# Side-chain swaps in an antibody Fv against a STAS domain protein

The target is a STAS domain-containing protein from Polaromonas sp.

Target sequence: MTEAMTNAAPEALIFPDTVTHNEASGCLDLLRSGAQSWQGNDVRIDASALNKFDSSALAVLLQIKREVQSLGKNLTILGLPKQLQELANLYGIQSVLEN

Starting Fv, numbered sequentially along each chain: VH: QVQLQQPGAEVVKPGASVRLSCKASGYGYGLYIMNWVKQRPGQGLEWIGNIITIVDKTNHNEKFKSKATLTADTSSSTAYMQLSSLTSDDSAVYYCARGDFDLHAFDYWGQGTTLTVSS VL: DVQMTQSPASLSVSVGETVTITCRASENINNYLAWYQQKQGKSPQLLVYAASNLAAGVPSRFSGSGSGTQYSLKINSLQSEDFGSYYCQHSGVLPPTFGSGTKLEIK

Here is the predicted structure of the unmutated complex.
Amino acid sequence: MTEAMTNAAPEALIFPDTVTHNEASGCLDLLRSGAQSWQGNDVRIDASALNKFDSSALAVLLQIKREVQSLGKNLTILGLPKQLQELANLYGIQSVLEN
Amino acid sequence: QVQLQQPGAEVVKPGASVRLSCKASGYGYGLYIMNWVKQRPGQGLEWIGNIITIVDKTNHNEKFKSKATLTADTSSSTAYMQLSSLTSDDSAVYYCARGDFDLHAFDYWGQGTTLTVSS
Amino acid sequence: DVQMTQSPASLSVSVGETVTITCRASENINNYLAWYQQKQGKSPQLLVYAASNLAAGVPSRFSGSGSGTQYSLKINSLQSEDFGSYYCQHSGVLPPTFGSGTKLEIK
Repeated sequence: MTEAMTNAAPEALIFPDTVTHNEASGCLDLLRSGAQSWQGNDVRIDASALNKFDSSALAVLLQIKREVQSLGKNLTILGLPKQLQELANLYGIQSVLEN
Repeated sequence: QVQLQQPGAEVVKPGASVRLSCKASGYGYGLYIMNWVKQRPGQGLEWIGNIITIVDKTNHNEKFKSKATLTADTSSSTAYMQLSSLTSDDSAVYYCARGDFDLHAFDYWGQGTTLTVSS
Repeated sequence: DVQMTQSPASLSVSVGETVTITCRASENINNYLAWYQQKQGKSPQLLVYAASNLAAGVPSRFSGSGSGTQYSLKINSLQSEDFGSYYCQHSGVLPPTFGSGTKLEIK
């Protein structure tokens, strides 16, 4: 008889599927509200649905990271598209997003 | 309409330091990098370094790592470059230029500051 | 660092002619290549980004092409306002570097 795994999927804030300069402000407002009400020290953002974007998506992620850190919490970003990861690497900011 | 404002000229003595400014206005929302570029008279362009102002992250050309210190004041939308231990080799025009992540290019340039290092 | 070899260093040409300027990168830069125009006494202005895309307001007589390590800027039917210096630049890795420039002079 296997022990039941009580592994409820961690709650995560959802990064929208479309974040360009038109959507960036609304996306940031949504994530800010979620981070402020987040229970616990490890705020999680799931970006796996993101498929239409420009560099505004990175700007949103960088700003929300600063705000989560100012709350004394940590930020984990899940499922960031490969193209955005490559862009962050090219400009030397990947470590900021990982930390 | 993006504008990058730089003072036109600075005259300084050898051995001194100078802080050059670049005030930005007219930005849309996006991730932008402020770059600094040196051009001696009749010469080409040399990249000095940049700052990603939203996170205060800097990158330097190794040649300029000990010469230039890059900072920014987001409340005034102003980037700064301090040049130290000035010599005649530092006499040049210094441009600030906005880097656009989506274009992978410097899409707007300041008018340049002419720095003269003279006794 | 990526080395950018730009040629020719200068050209003396007449209005109406077609000009091609080339840049070779010491390694593949994945089309992260820009072209700038600098007129005498002025700051540089972006002409082309990502190897082949014209910046806003740039006349269609300018075109960029190339891939990998080899890139070109072409100016068809040269106009009097096109004289000045031209620089290529890569931005695929840090540090970005510029070509040595091409001075385009009126014949």

All structures and effects described here are computed predictions, with nothing measured in a laboratory.

## Variant 1

VH Y29H/D100L and VL Y32V replace two contacting tyrosines and a peripheral aspartate. VH Y29 packs against target A24 and A59, VH D100 grazes target Y91, and VL Y32 rests on target L90. The combination is predicted to be deleterious, and the starting sequence remains the parent. No reliable pose emerges, although losing two aromatic contacts is a plausible cause.

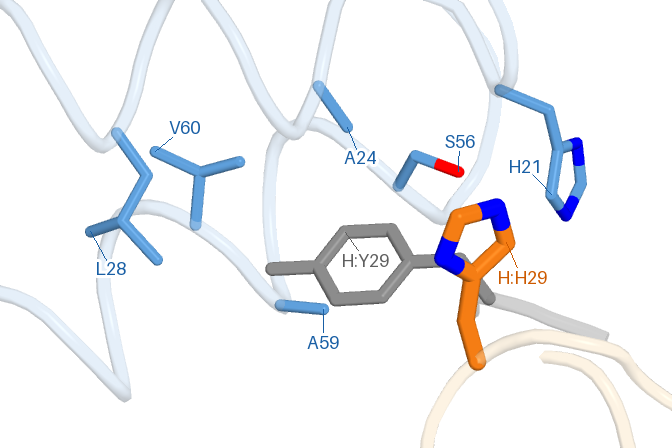
VH Y29H near target A24, L28, A59 and V60, with the old side chain gray, the new one orange and target residues blue. Dashes in these pictures mark polar contacts in a single prediction; the description keeps to bonds found in a majority of the models.

## Variant 2

The swaps are VH I54L and VL N31K/L94Q. VH I54 contacts target L62 and Q63 and makes a backbone hydrogen bond to R66. VL N31 has no steady contact, and VL L94 brushes target L90 and Y91. The modelled interface improves, making this the parent sequence. VH L54 keeps only the target L62 contact, VH I52 leaves target I93, and the VL positions remain marginal, so the contacts do not explain the gain.

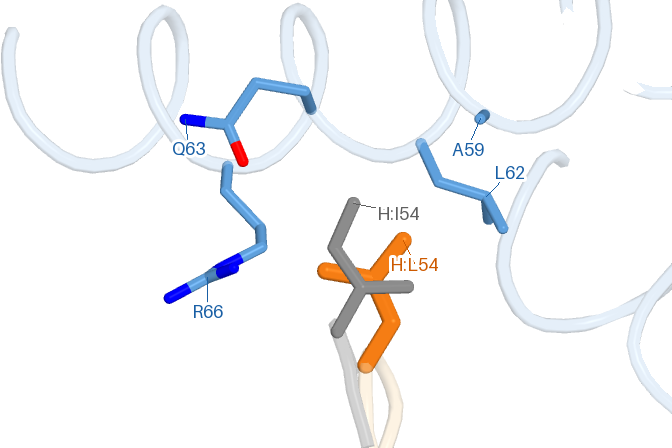
VH I54L beside target A59, L62, Q63 and R66.

## Variant 3

VL P95S replaces a CDR-L3 proline with no steady target contact. The swap is predicted to be strongly beneficial and is carried forward. Serine makes no steady contact either, but VL Q94 and VH H104 now pack on target Y91 and VL Y32 on target L90, while VH I52 loses target Y91. Removing the proline's backbone constraint probably lets neighbouring residues settle onto this patch.

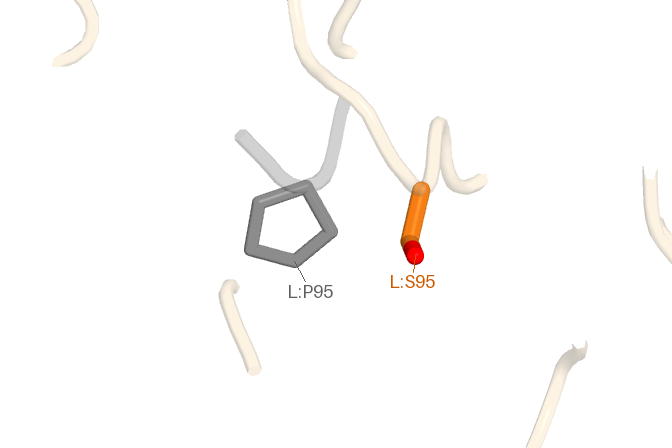
VL P95S, with no target residue close enough to draw.

## Variant 4

This variant carries VH Y29V/L54D/D100E. In the parent, VH Y29 covers target A24, L28, A59 and V60 and hydrogen-bonds to the A59 backbone. VH L54 lies on target A59 and L62, and VH D100 skims target Y91. The modelled interface deteriorates sharply. VH V29 reaches only target A24 and S25, while VH D54 gains a salt bridge to target R66. VH L31 loses target L62, and VL Y32 and Q94 lose target L90 and Y91. The salt bridge apparently cannot offset the lost nonpolar packing.

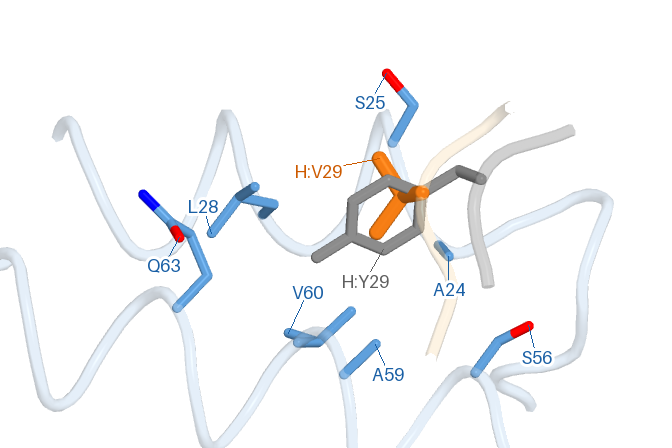
VH Y29V near target A24, S25, L28, A59 and V60.

## Variant 5

VH Y29R/I33A is combined with VL Q94V. VH Y29 spans target A24, L28, A59 and V60, VH I33 has no steady contact, and VL Q94 sits against target Y91 and G92. The set is predicted to be helpful and becomes the parent sequence. VH R29 packs on target A24 and S25, VL V94 retains target Y91, and VH K57 loses target G92. VH L31 gains packing and a backbone hydrogen bond with target S55. This closer seating of CDR-H1 may account for the gain, but no single swap can be credited.

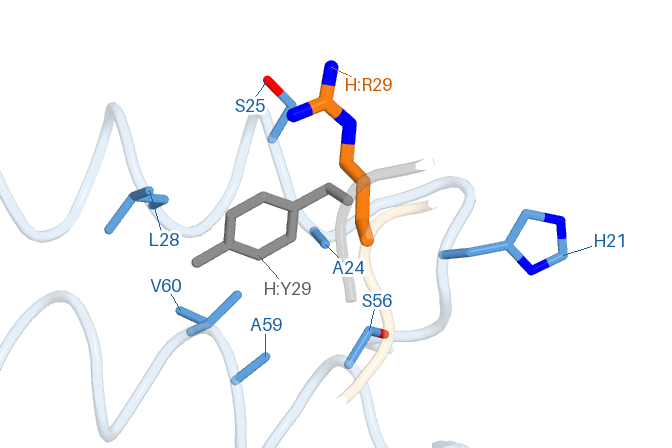
VH Y29R near target A24, S25, L28, A59 and V60.

## Variant 6

VH V55Y/F101S/D102K alters CDR-H2 and CDR-H3. VH V55 contacts target L62 and V96, and VH F101 contacts target Y91. VH D102 hydrogen-bonds to the side chain and backbone of target S55, close to the like-charged D54. The predicted effect is severely harmful, with no dependable pose. Lysine could in principle complement target D54, but crowding at VH 55, the missing ring and disrupted hydrogen bonds may outweigh that.

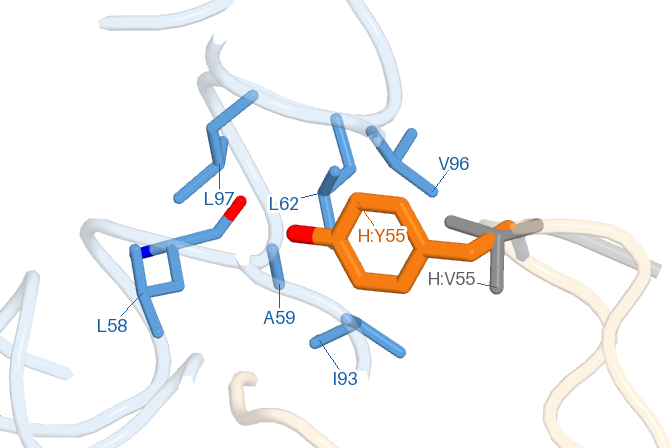
VH V55Y laid onto the parent's pose, near target L62, I93 and V96.

## Variant 7

VH R29Y/L54I restores two starting residues, alongside VL G92N. VH R29 touches target A24 and S25, VH L54 touches target A59 and L62, and VL G92 lies at the edge of target L90 and Y91. The modelled interface deteriorates greatly. VH Y29 packs on target A24 and L28, VH I54 regains target Q63 and R66, and VL N92 has no steady contact. Losses elsewhere may matter more: VH L31 leaves target L62, VH H104 loses its hydrogen bond to target Y91, and VL Y32 leaves target L90.

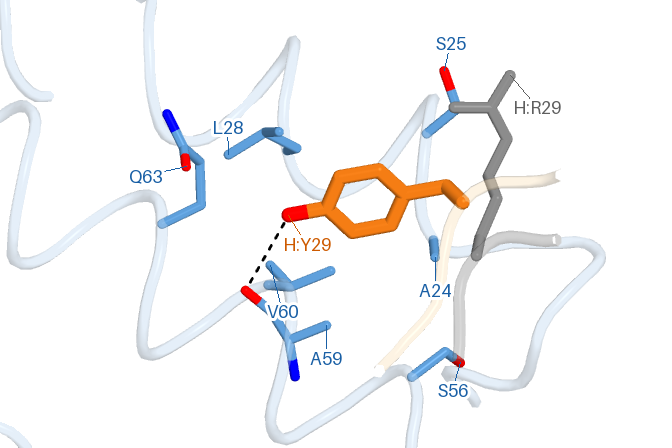
VH R29Y near target A24, S25 and L28.

## Variant 8

The swaps are VH L31F/D102T/H104P. VH L31 packs on target S55, L58, A59 and L62, with a backbone hydrogen bond to S55. VH D102 also bonds to target S55, and VH H104 to target Y91. The variant is predicted to be highly deleterious, and its pose is uncertain. Proline cannot reproduce the histidine's hydrogen bond and may distort CDR-H3, though any of the three could contribute.

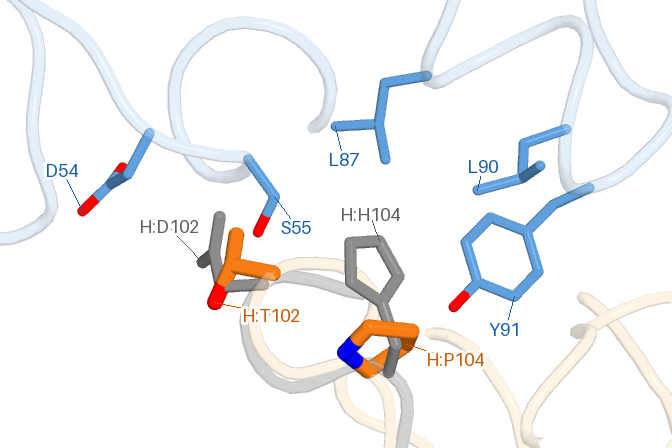
VH D102T/H104P laid onto the parent's pose, near target D54, S55 and Y91.

## Variant 9

VH R29K/G30L accompanies VL G92S. VH R29 lies on target A24 and S25, VH G30 skims target S55, S56 and A59, and VL G92 skims target L90 and Y91. Together the swaps are predicted to be harmful. None of the new side chains packs firmly. Some contacts appear at target G92 and I93, but VH L31 loses target S55 and VH H104 loses its bond to target Y91. Replacing two glycines may unsettle the loops.

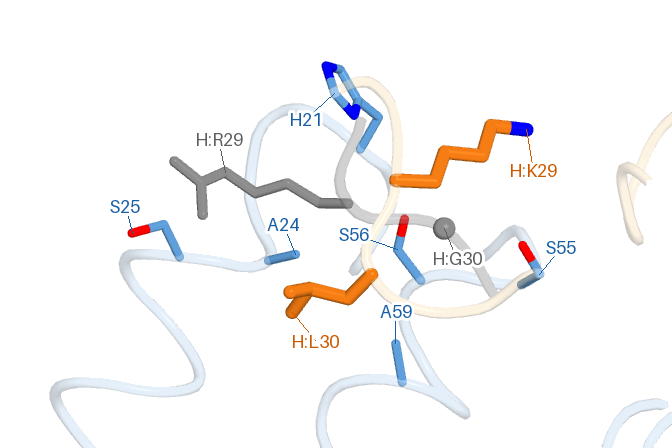
VH R29K/G30L near target A24, S25, S55, S56 and A59.

## Variant 10

VH F101M exchanges the ring that packs on target Y91 for a flexible chain. The modelled interface deteriorates markedly. Methionine still reaches target Y91, which suggests that the shape and rigidity of phenylalanine matter beyond hydrophobicity.

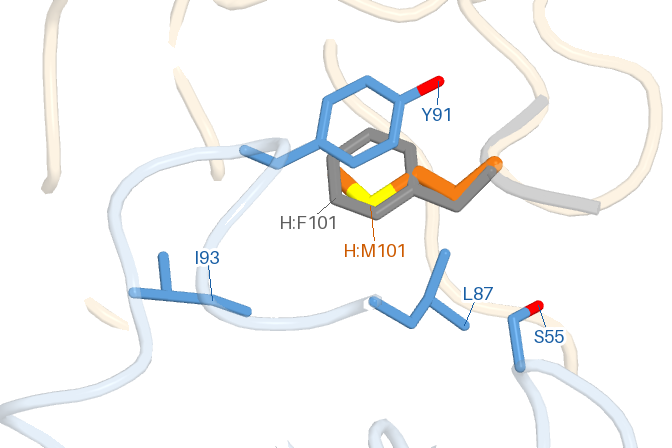
VH F101M near target S55, L87, Y91 and I93.

## Variant 11

VH L54F enlarges the side chain resting on target A59 and L62. This swap is predicted to be deleterious. Phenylalanine keeps both partners and VH I52 gains target I93, so the contacts offer no clear explanation. The ring may fit this helix surface less well than leucine.

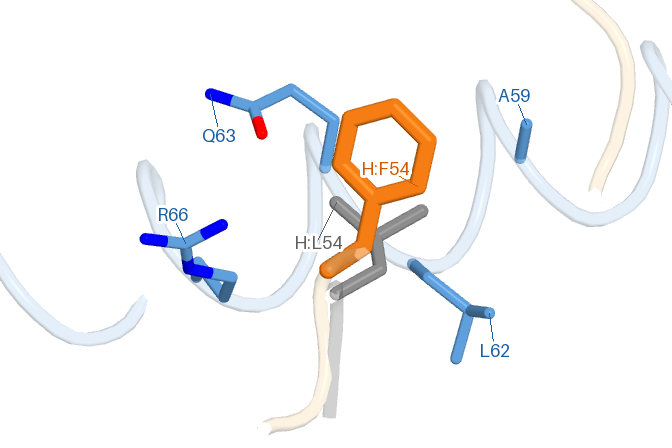
VH L54F beside target A59, L62, Q63 and R66.

## Variant 12

VH L31N/K57S is paired with VL V93F. VH L31 covers target S55, L58, A59 and L62. VH K57 only brushes target G92 and I93, as VL V93 does target L90 and Y91. The prediction is strongly harmful, and the Fv adopts a different pose. VH N31 hydrogen-bonds to target S55, VH S57 bonds to target Q63 and R66, and VL F93 occupies target A59, L62, Y91 and I93. A polar residue at VH 31 probably cannot hold the original nonpolar site.

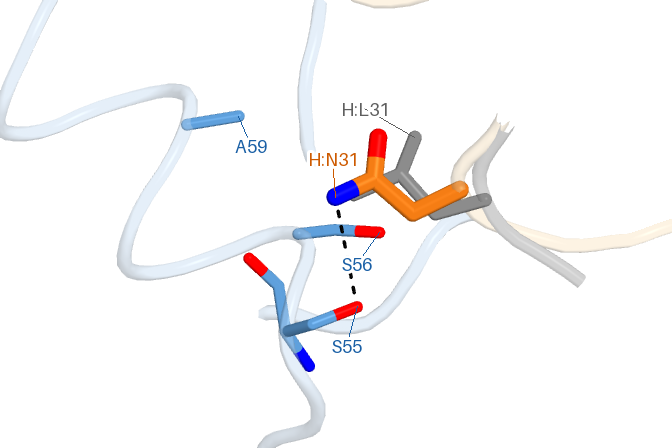
VH L31N near target S55, S56 and A59, with the parent laid onto the new pose.

## Variant 13

This variant combines VH L31F/D100Y with VL Y32F. VH L31 sits on the target helix from S55 to L62, VH D100 grazes target Y91, and VL Y32 packs on target L90. A large deterioration of the modelled interface follows, and the pose shifts. VH F31 extends to target Y91 and I93, VH Y100 stays marginal, and VL F32 has no steady contact. VH R29 loses target A24, and VH L54 loses target A59 and L62. The added bulk may push these neighbours away.

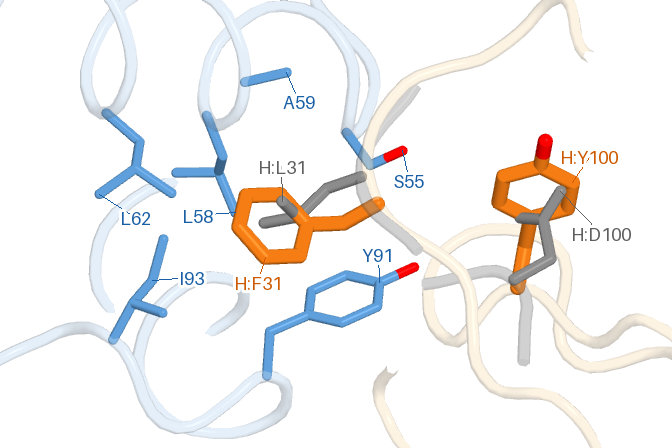
VH L31F/D100Y near target S55, L58, A59, L62, Y91 and I93.

## Variant 14

The swaps are VH R29A/D102N and VL V93I. VH R29 contacts target A24 and S25, VH D102 bonds to target S55 beside D54, and VL V93 borders target L90 and Y91. The set is predicted to be very deleterious. VH N102 removes the like-charge pairing and hydrogen-bonds to both target D54 and S55. However, VH A29 packs only on target H21, and VL I93 gains target Y91 as VL V94 loses it. These displaced contacts may cancel any benefit from the asparagine.

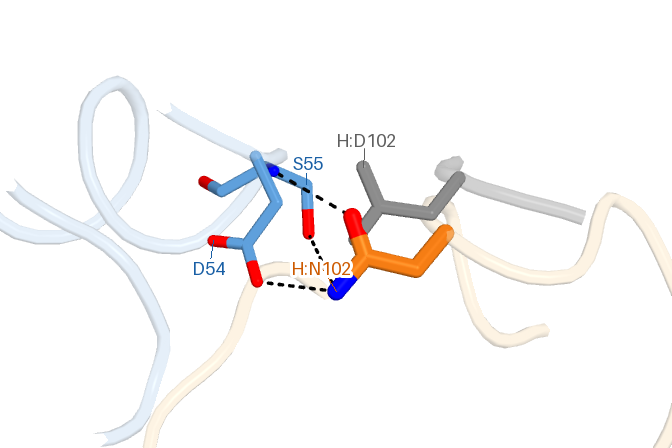
VH D102N beside target D54 and S55.

## Variant 15

VL G92R puts a long, charged side chain on a position that just reaches target L90 and Y91. On its own, it is predicted to be severely harmful. Arginine finds no steady partner, and contacts alone do not explain the loss. Since the asparagine and serine variants also deteriorate, CDR-L3 may need glycine's small size or backbone freedom here.

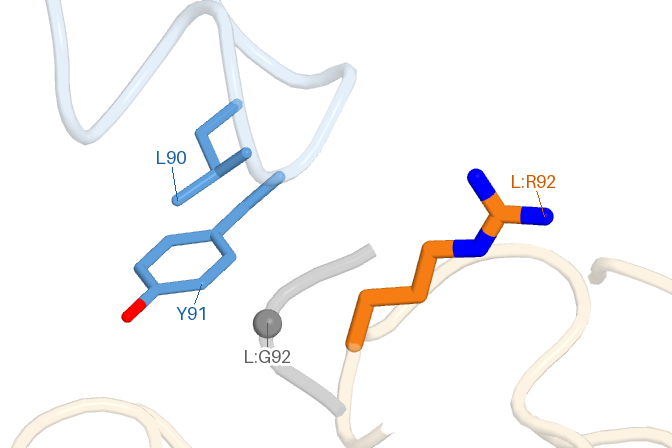
VL G92R near target L90 and Y91.

## Variant 16

VH R29Y alone replaces the arginine on target A24 and S25. The modelled interface deteriorates, though less than in variant 7. Tyrosine keeps both contacts and adds a backbone hydrogen bond with target H21. Arginine is thus preferred in this parent sequence, for reasons the contacts do not reveal.

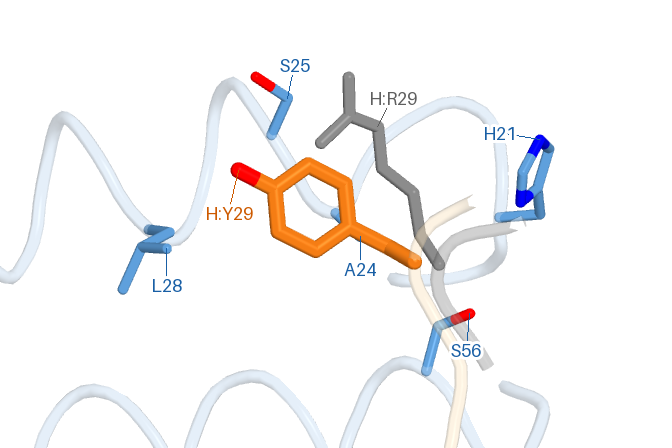
VH R29Y near target H21, A24 and S25.

## Variant 17

VH L31Q/F101Y joins VL G92L. VH L31 packs on target S55, L58, A59 and L62, VH F101 packs on target Y91, and VL G92 skims target L90 and Y91. The variant is predicted to be strongly deleterious and gives no trustworthy pose. Added polarity at two nonpolar contacts and the loss of the glycine are all plausible causes.

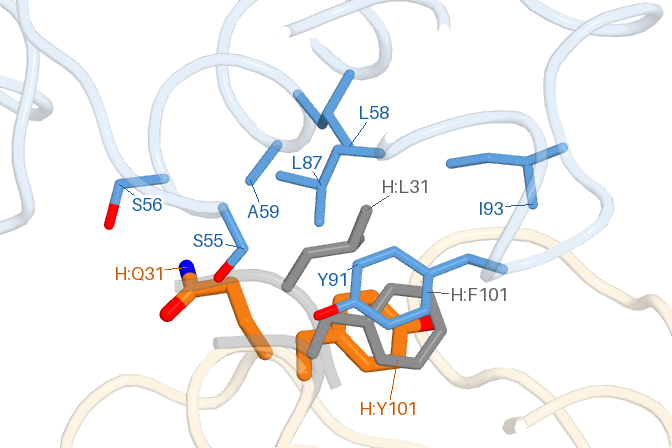
VH L31Q/F101Y near target S55, L58, A59, Y91 and I93.

## What the predictions favor

The best design is variant 5, which carries VH Y29R/I33A/I54L and VL N31K/L94V/P95S. Its modelled interface is confident and greatly improved over the start.

Final sequence: VH: QVQLQQPGAEVVKPGASVRLSCKASGYGRGLYAMNWVKQRPGQGLEWIGNIITLVDKTNHNEKFKSKATLTADTSSSTAYMQLSSLTSDDSAVYYCARGDFDLHAFDYWGQGTTLTVSS VL: DVQMTQSPASLSVSVGETVTITCRASENINKYLAWYQQKQGKSPQLLVYAASNLAAGVPSRFSGSGSGTQYSLKINSLQSEDFGSYYCQHSGVVSPTFGSGTKLEIK

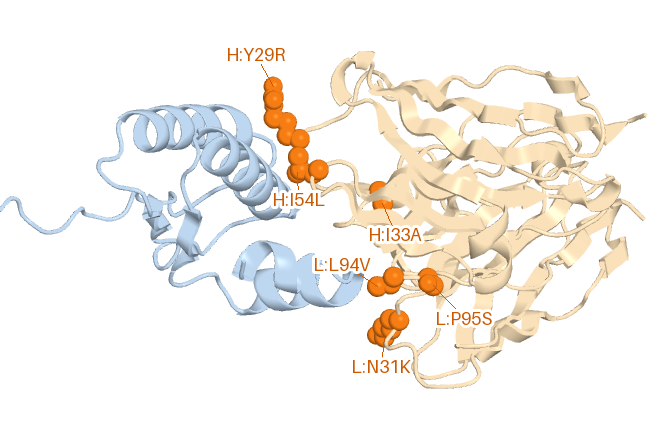
The final complex, with the target pale blue, the Fv pale orange and side chains that differ from the start as orange spheres.

The predictions favor medium-sized aliphatic residues on the target's nonpolar helix face: VH L31 on L58, A59 and L62, VH L54 on A59 and L62, and VH V55 on L62 and V96. Target Y91 is best served by the ring of VH F101, a hydrogen bond from VH H104 and packing from VL V94, with VL Y32 on neighbouring target L90. Target S55 takes hydrogen bonds from VH D102 and the VH L31 backbone, while VH R29 covers target A24 and S25. In CDR-L3, glycine at VL 92 and serine rather than proline at VL 95 are favored despite making little or no contact.

Single swaps argue against methionine at VH 101, phenylalanine at VH 54, tyrosine at VH 29 and arginine at VL 92. Polar or aromatic residues at VH 31 and replacements of VH D102 also fare poorly, though only in combinations. An extra salt bridge or hydrogen bond is not predicted to compensate for disturbed packing around target L62 and Y91.